Designing a nanobody against ErpA

The target is the iron-sulfur cluster insertion protein ErpA from Alphaproteobacteria: MTDTNSSAPLTLSAAAAKRINAIVKAENKPELMVRLEVLGGGCSGYQYRFGFEAAFSAHEDVIIERDGARLVVDKTSLELLQGSEIDYAESLMEAGFKVNNPHATASCGCGSSFSV

The starting nanobody, numbered sequentially along its chain like the target: QVQLVESGGGLVQAGDSLRLSCAASGRTFGLIVMAWFRQAPGKEREFVAAIVLFSGSTYYADSVRGRFTISKDNAKNTVNLRMNSLKSEDTAIYYCAADKWLYLGITPTEELFDYWGQGTQVTVSS

Computed backbone of the complex, before any changes:
């Protein structure tokens, strides 16, 4: 039994990492990262936004890295994302980043769907 | 700092097709989504279609799904809206919008977009 406090608070799927790396390559900016923010947390559901950034605050941000892809999340947002996975899904009708957040369902009971 | 310029509006008859274009210029680095909104006289500005620039993923309002197609031209920072089977209720000023944030799980509304064009009039006569 490990005694670490290292429950992974947020994970990045292989598909999402691959997509982030493709975006960074297409922009030809190797310093580029994807920022995820949680907007509002309550019964109306969590809203998320993604953006591109080249900088972060070591004091206020955490970097989640997989396969060279970097996801930046501020510490406040990270608390709302514990146990979540950031995925990238593709279908015939849509493709996009997806936030699989168990807290969104448990916290509100509203059952809102989160996808792009 | 970002300029959006719409073109392609005009007067057409019901059942016709029309193609709108929106060109982005200026400090376009980091733009993640471009969209079309429209505003009919006396009504609020409503979402029409959006495209995520890095993936090409598209989103449509129910009122235009199956009739309108949004697409992008990566080489020119340009998005297009091809409008087929136009109806009189499609008459509106069509606005191009863009933003550096992609919001998930919600229908796009005008307050989610920082950058706007001046609009182009589309009039569909019966």
């Amino acid at each position: 039994m490990t005694d670490t406090n290292s429950s992974a608070p947020l994970t990045l799927s292989a598909a999402a990492a691959k997509r982030i790396n493709a975006i960074v390559k297409a922009e030809n900016k190797p310093e580029l990262m994807v920022r995820l923010e949680v907007l509002g947390g309550g019964c109306s559901g969590y809203q998320y936004r993604f953006g591109f950034e080249a900088a972060f605050s070591a004091h206020e941000d955490v970097i989640i890295e997989r396969d060279g892809a970097r996801l930046v999340v501020d510490k406040t947002s990270l608390e709302l994302l514990q146990g979540s996975e950031i995925d990238y899904a593709e279908s015939l009708m849509e493709a996009g980043f997806k936030v699989n957040n168990p807290h969104a369902t448990a916290s509100c009971g509203c059952g809102s769907s989160f996808s792009v | 700092q970002v300029q959006l310029v719409e073109s392609g509006g005009g007067l057409v008859q019901a059942g016709d097709s029309l193609r709108l274009s929106c060109a982005a210029s200026g400090r376009t680095f980091g733009l993640i989504v471009m969209a079309w909104f429209r505003q009919a006289p006396g009504k609020e500005r409503e979402f029409v279609a959006a495209i995520v620039l890095f993936s090409g993923s598209t989103y449509y309002a129910d009122s235009v799904r199956g009739r309108f197609t949004i697409s992008k031209d990566n080489a020119k920072n340009t998005v297009n809206l091809r409008m087929n089977s136009l109806k009189s209720e499609d008459t509106a000023i069509y606005y191009c919008a863009a933003d550096k944030w992609l919001y998930l799980g919600i229908t796009p509304t005008e307050e989610l977009f920082d950058y706007w064009g001046q609009g182009t009039q589309v009039t569909v006569s019966s």

Every structure and binding effect described here is predicted by computation, not measured.

Trial 1. Problem: How do F54D, S55D and Y59W in the binder's CDR2 affect the starting design? Solution: Predicted affinity decreases sharply, and no reliable complex emerges. Binder F54 originally rests against target I23 and F97, while Y59 hydrogen-bonds to the backbone of target V116. Aspartate probably suits that greasy patch poorly, and tryptophan lacks tyrosine's hydroxyl. The start remains the running best.

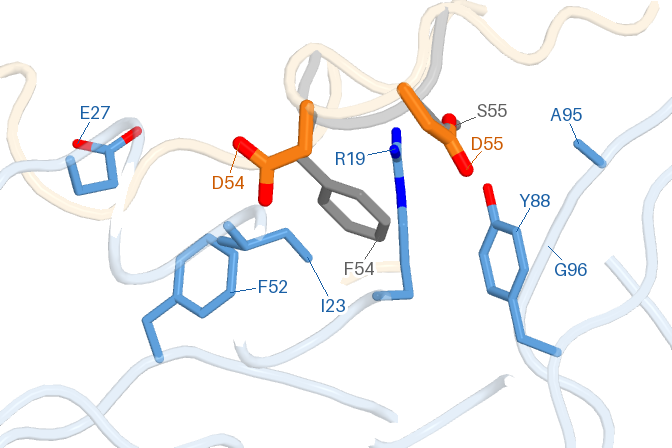
F54D and S55D, overlaid on the earlier pose near target R19, I23 and Y88, with old side chains gray, new ones orange and target residues blue. Dashes in these pictures mark polar contacts in a single prediction; the text goes by what most predictions agree on, which may be fewer bonds.

Trial 2. Problem: What follows from F29P in CDR1 with Y103R and L104V in CDR3? Solution: The modelled interaction gets much weaker, leaving the placement uncertain. Binder F29 had touched target K29 and L32, and L104 had touched target Y48, F50 and V116. Y103 had leaned on target L39 and R49, hydrogen-bonding to the latter, which an arginine might instead repel.

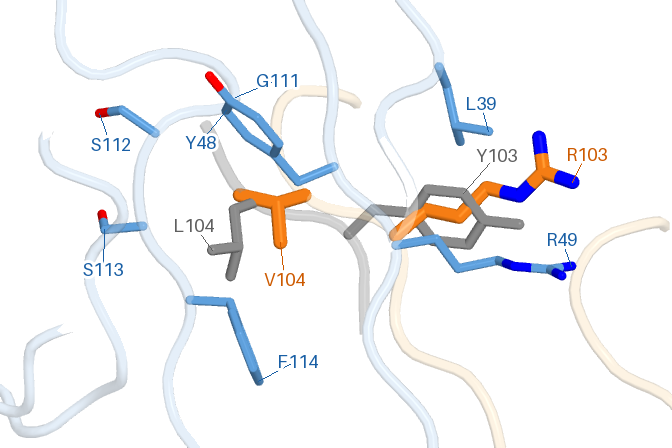
L104V and Y103R beside target L39, Y48 and R49.

Trial 3. Problem: What happens when the binder takes L102A and Y103A? Solution: The pair is predicted to weaken binding greatly, with no dependable pose. Alanine could still make L102's backbone hydrogen bond to target F50, so the likelier cause is lost side-chain contact with target V116, L39 and R49.

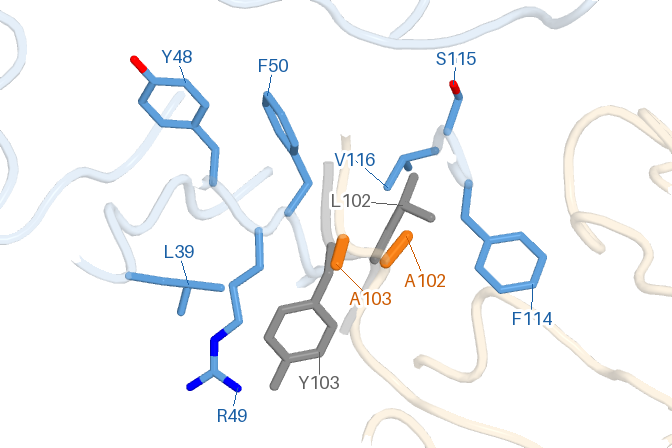
L102A and Y103A near target L39, R49 and F50.

Trial 4. Problem: How does the binder fare with I32A, W101F and L104S? Solution: Predicted affinity decreases steeply, and the model cannot settle on a complex. Binder I32 had covered target G51 and F52, while W101 spanned target R35, E37 and R49 through G51. All three substitutions shrink hydrophobic side chains, plausibly leaving gaps.

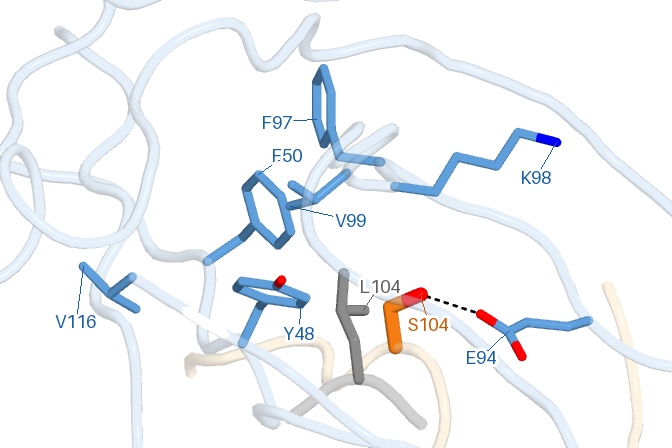
L104S among target Y48, F50 and F97.

Trial 5. Problem: What do F29S, S57N and Y103N do? Solution: They are predicted to weaken binding severely, and the docking becomes unreliable. Small polar groups replace the binder rings that met target K29, L32, L39 and R49. Asparagine may also fail to reproduce binder S57's hydrogen bond to the backbone of target A95.

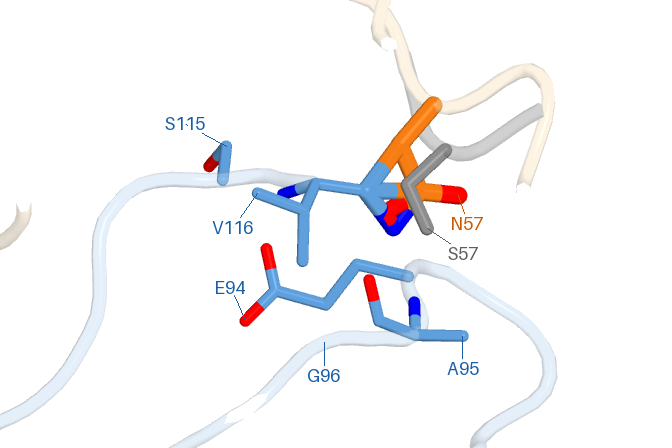
S57N near target E94, A95 and G96.

Trial 6. Problem: What is the effect of I32H with W101N? Solution: The modelled interaction gets far weaker, without a trustworthy pose. Both original binder residues lie over target G51. Having no side chain, glycine leaves a flat surface that bulky hydrophobic groups probably cover better than these polar replacements.

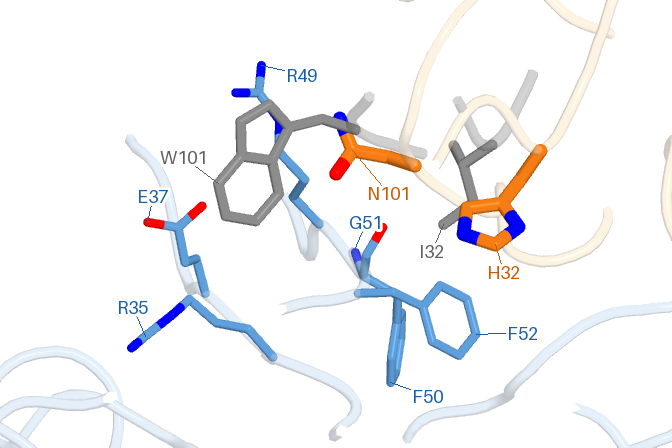
W101N and I32H by target R35, R49, G51 and F52.

Trial 7. Problem: Where do F54L, L102P and L104I lead? Solution: Predicted affinity decreases heavily, and no clear binding mode remains. Binder L102 and L104 had paired through their backbones with target F50 and Y48. Proline has no amide hydrogen and could disrupt that pairing, although the other substitutions may contribute.

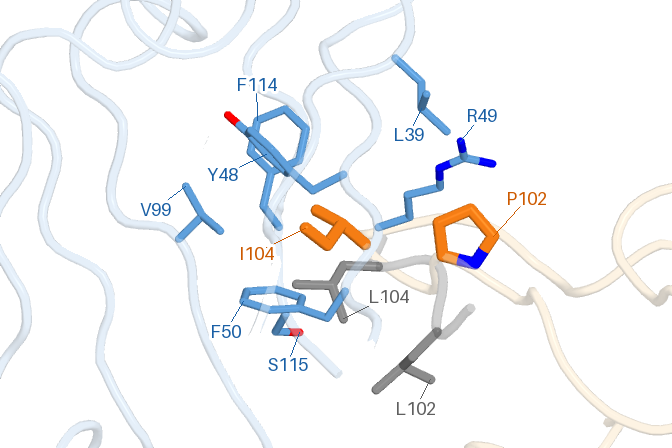
L104I and L102P, overlaid on the earlier pose beside target Y48, R49 and F50.

Trial 8. Problem: How does CDR3 respond to W101Y, Y103D and L104F? Solution: The modelled interaction gets much weaker, and the pose is in doubt. Aspartate might attract target R49, but it cannot replace binder Y103's ring against target L39. The smaller ring at 101 and the bulkier residue at 104 may also fit poorly.

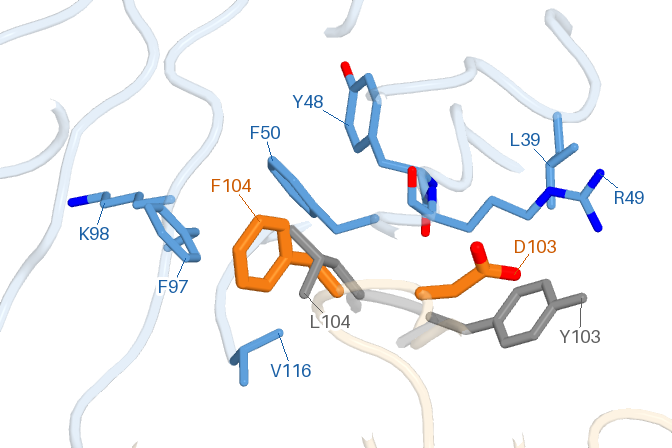
L104F and Y103D, overlaid on the earlier pose near target L39, Y48 and R49.

Trial 9. Problem: What comes of pairing F54L with S57R? Solution: This is predicted to weaken binding markedly, with no credible complex. Leucine offers less surface to target I23 and F97, and arginine may be too long where serine met the backbone of target A95. The start is still the running best.

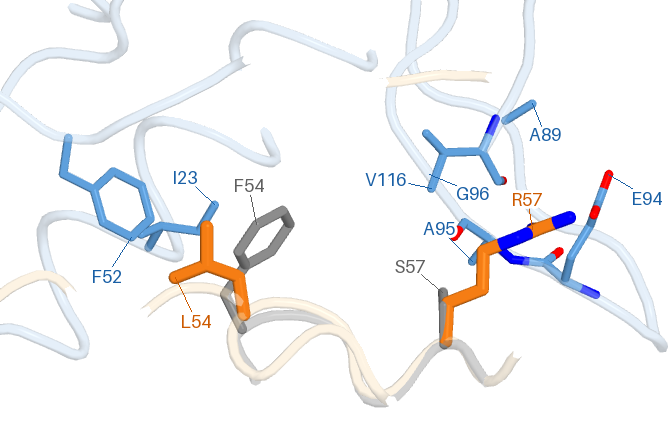
F54L and S57R, overlaid on the earlier pose near target I23, F52 and A95.

Trial 10. Problem: What about S55L, L104I and I106A? Solution: Predicted affinity is essentially unchanged. Binder L55 settles against target R19 and Y88, which serine only grazed. I104 keeps the backbone bond to target Y48 but loses target V116, and A106 scarcely reaches target Q47. Gains and losses may cancel, and nothing is carried forward.

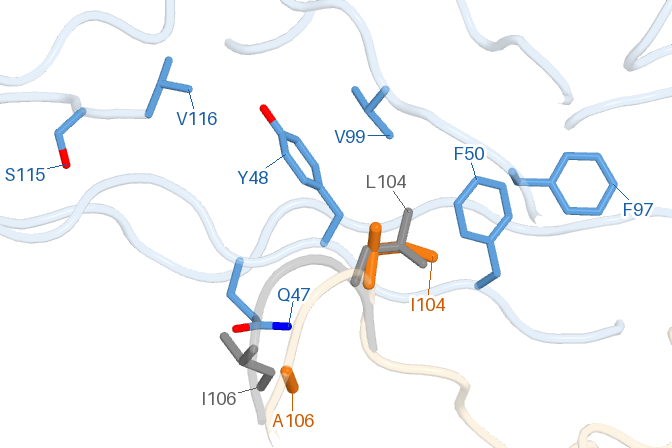
L104I and I106A near target Q47, Y48 and F50.

Trial 11. Problem: What results from S55A, L102Y and Y103I? Solution: The modelled interaction gets far weaker, and its geometry is unresolved. Binder S55 had little contact to lose, so suspicion falls on CDR3. Isoleucine cannot repeat Y103's side-chain hydrogen bond to target R49, and tyrosine may crowd position 102.

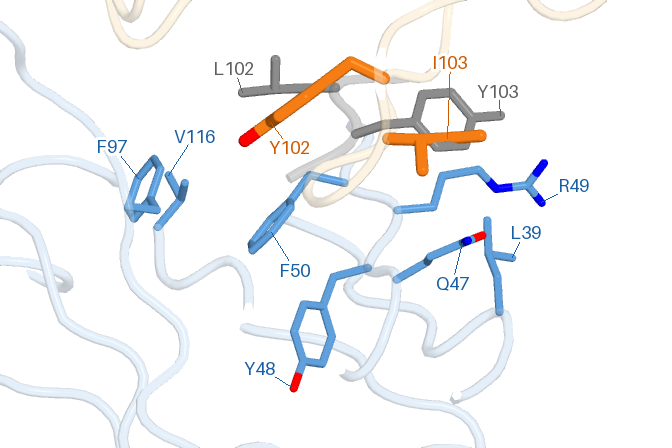
Y103I and L102Y beside target L39, R49 and F50.

Trial 12. Problem: How do F29W and I106M compare with the running best? Solution: Predicted affinity increases, and this design becomes the running best. Binder W29 still meets target K29 and L32, perhaps covering them more fully, and M106 still meets target Q47. Elsewhere, binder A50, L102 and P108 gain contact with target F114, which neither substitution directly explains.

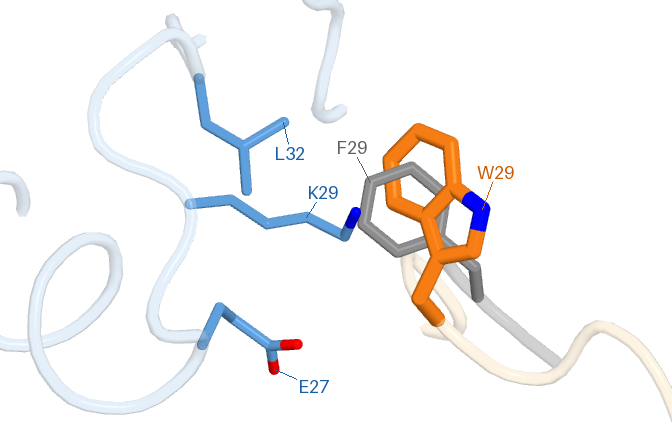
F29W beside target E27, K29 and L32.

Trial 13. Problem: What do A50T and F54Q do in CDR2? Solution: They are predicted to weaken binding and are dropped. Binder T50 loses target F114. Q54 only brushes target I23, losing target F97 and the backbone bond to target R19. The pose shifts and other contacts go, including binder G105's backbone bond to target Q47, suggesting that the original pair helps seat the nanobody.

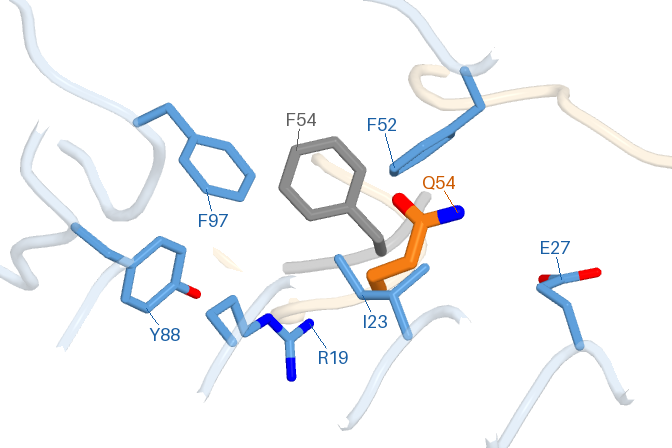
F54Q near target R19, I23 and F97.

Trial 14. Problem: What changes with L104I, T107P and P108I? Solution: The modelled interaction gets stronger, giving a new running best. Binder I104 retains its backbone bond to target Y48, and P107 reaches target C110, where threonine had no lasting contact. I108 lies along target S112 through F114 and pairs with the backbone of S112. Removing proline frees an amide hydrogen, which may enable that bond.

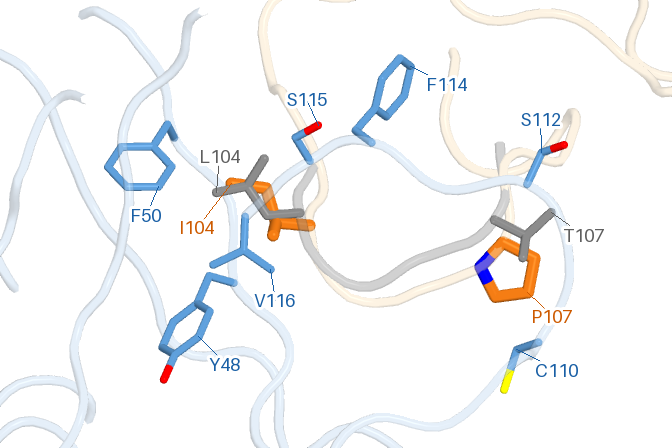
L104I and T107P near target Y48, F50 and C110.

Trial 15. Problem: What is the outcome of V33T, K100Y and M106V? Solution: Together they are predicted to strengthen binding, and all join the running best. Binder position 33 still touches target F114, 100 still skims target F50 through F52, and 106 still meets target Q47. These unchanged contacts do not explain the gain.

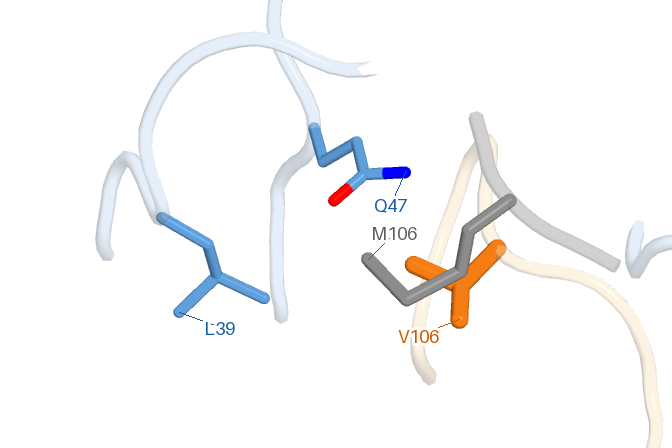
M106V near target L39 and Q47.

Trial 16. Problem: How does the binder fare with Y59V and Y103L? Solution: Predicted affinity decreases greatly, so both are rejected. V59 still contacts target S113 and F114, and L103 still contacts target L39 and R49. However, the tyrosines' hydrogen bonds to target R49 and the backbone of target S115 vanish, as does binder G105's bond to target Q47. Hydrophobic contact alone appears insufficient.

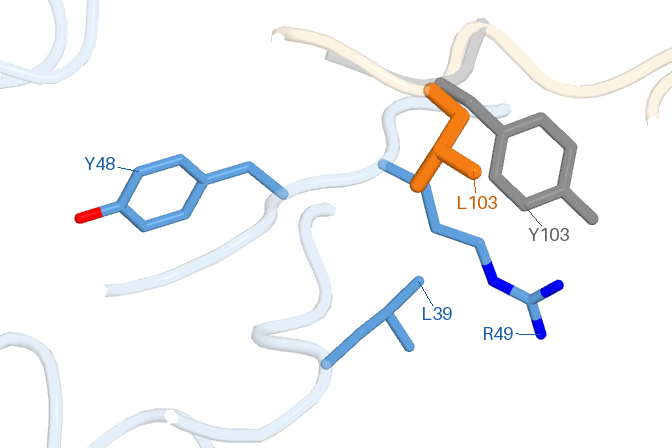
Y103L beside target L39, Y48 and R49.

Trial 17. Problem: What follows from G30D, T33V and S55L? Solution: The modelled interaction gets much weaker, and the running best stands. Binder D30 presses on target F52, V33 loses target F114, and L55 only grazes target R19 and Y88. Binder S57 and G105 lose their bonds to target A95 and Q47. Since V33 and L55 were tolerated earlier, the suspect is aspartate, near the like-charged target E27.

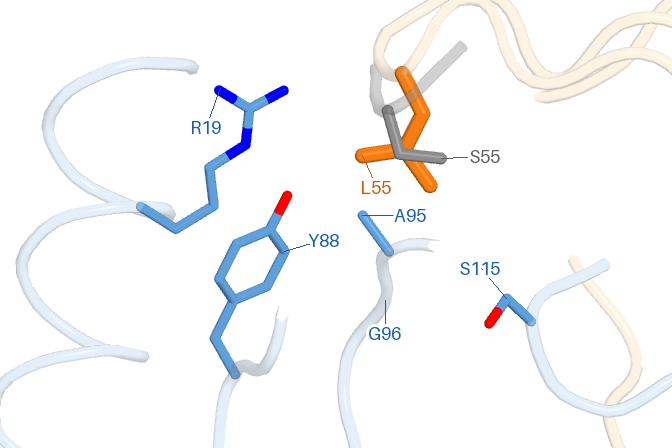
S55L near target R19, Y88 and A95.

Trial 18. Problem: What do W29F, Y100R and V106A bring? Solution: They are predicted to weaken binding and are not kept. Each position retains its target partners, but binder G105's bond to target Q47 disappears. Smaller side chains at 29 and 106 may hold the loops less firmly, though the effect of R100 cannot be separated from theirs.

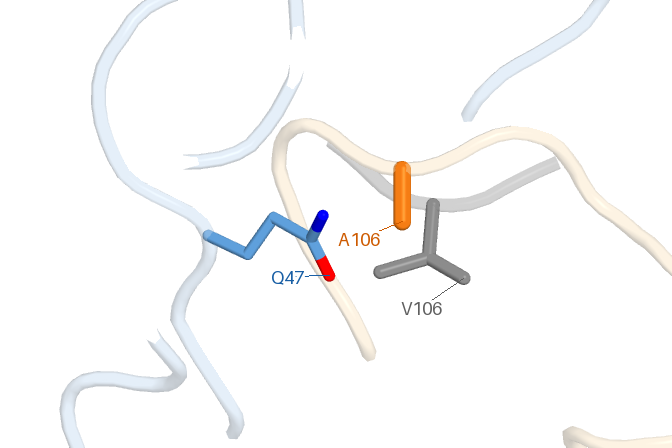
V106A beside target Q47.

The overall best comes from trial 15 and carries F29W, V33T, K100Y, L104I, I106V, T107P and P108I. Its predicted binding is much stronger than the start's, with moderate confidence in the interface: QVQLVESGGGLVQAGDSLRLSCAASGRTWGLITMAWFRQAPGKEREFVAAIVLFSGSTYYADSVRGRFTISKDNAKNTVNLRMNSLKSEDTAIYYCAADYWLYIGVPITEELFDYWGQGTQVTVSS

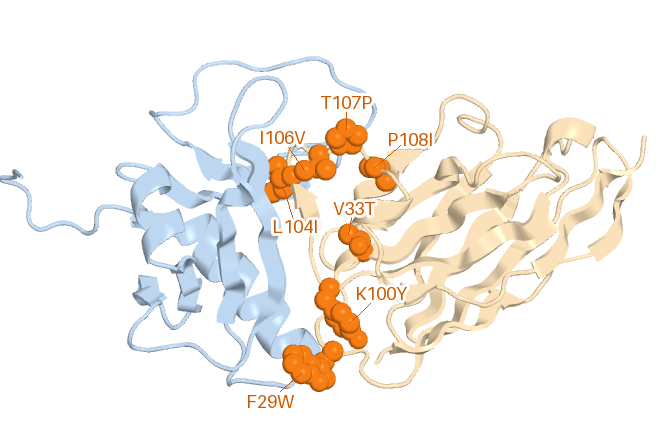
The final complex, with the target pale blue, the binder pale orange and side chains that differ from the start as orange spheres.

The predictions favor a CDR3 that pairs its backbone with target Y48, F50 and S112 through binder positions 104, 102 and 108, with G105 bonding to target Q47. They favor tryptophan at binder 101 over target G51, leucine at 102, tyrosine at 103 against target L39 and R49, and leucine or isoleucine at 104.

Around this core, the preferred binder places a large aromatic at 29 against target K29 and L32, isoleucine at 32 on target F52, and phenylalanine at 54 on target I23 and F97. Serine at 57 and tyrosine at 59 bond to the target backbone, while binder A50, V52, L102 and I108 gather around target F114.

The predictions argue against shrinking or charging the hydrophobic anchors, removing the tyrosine hydroxyls, and placing proline at 102 or aspartate at 30. Because substitutions always came in groups, each single-position preference remains an inference.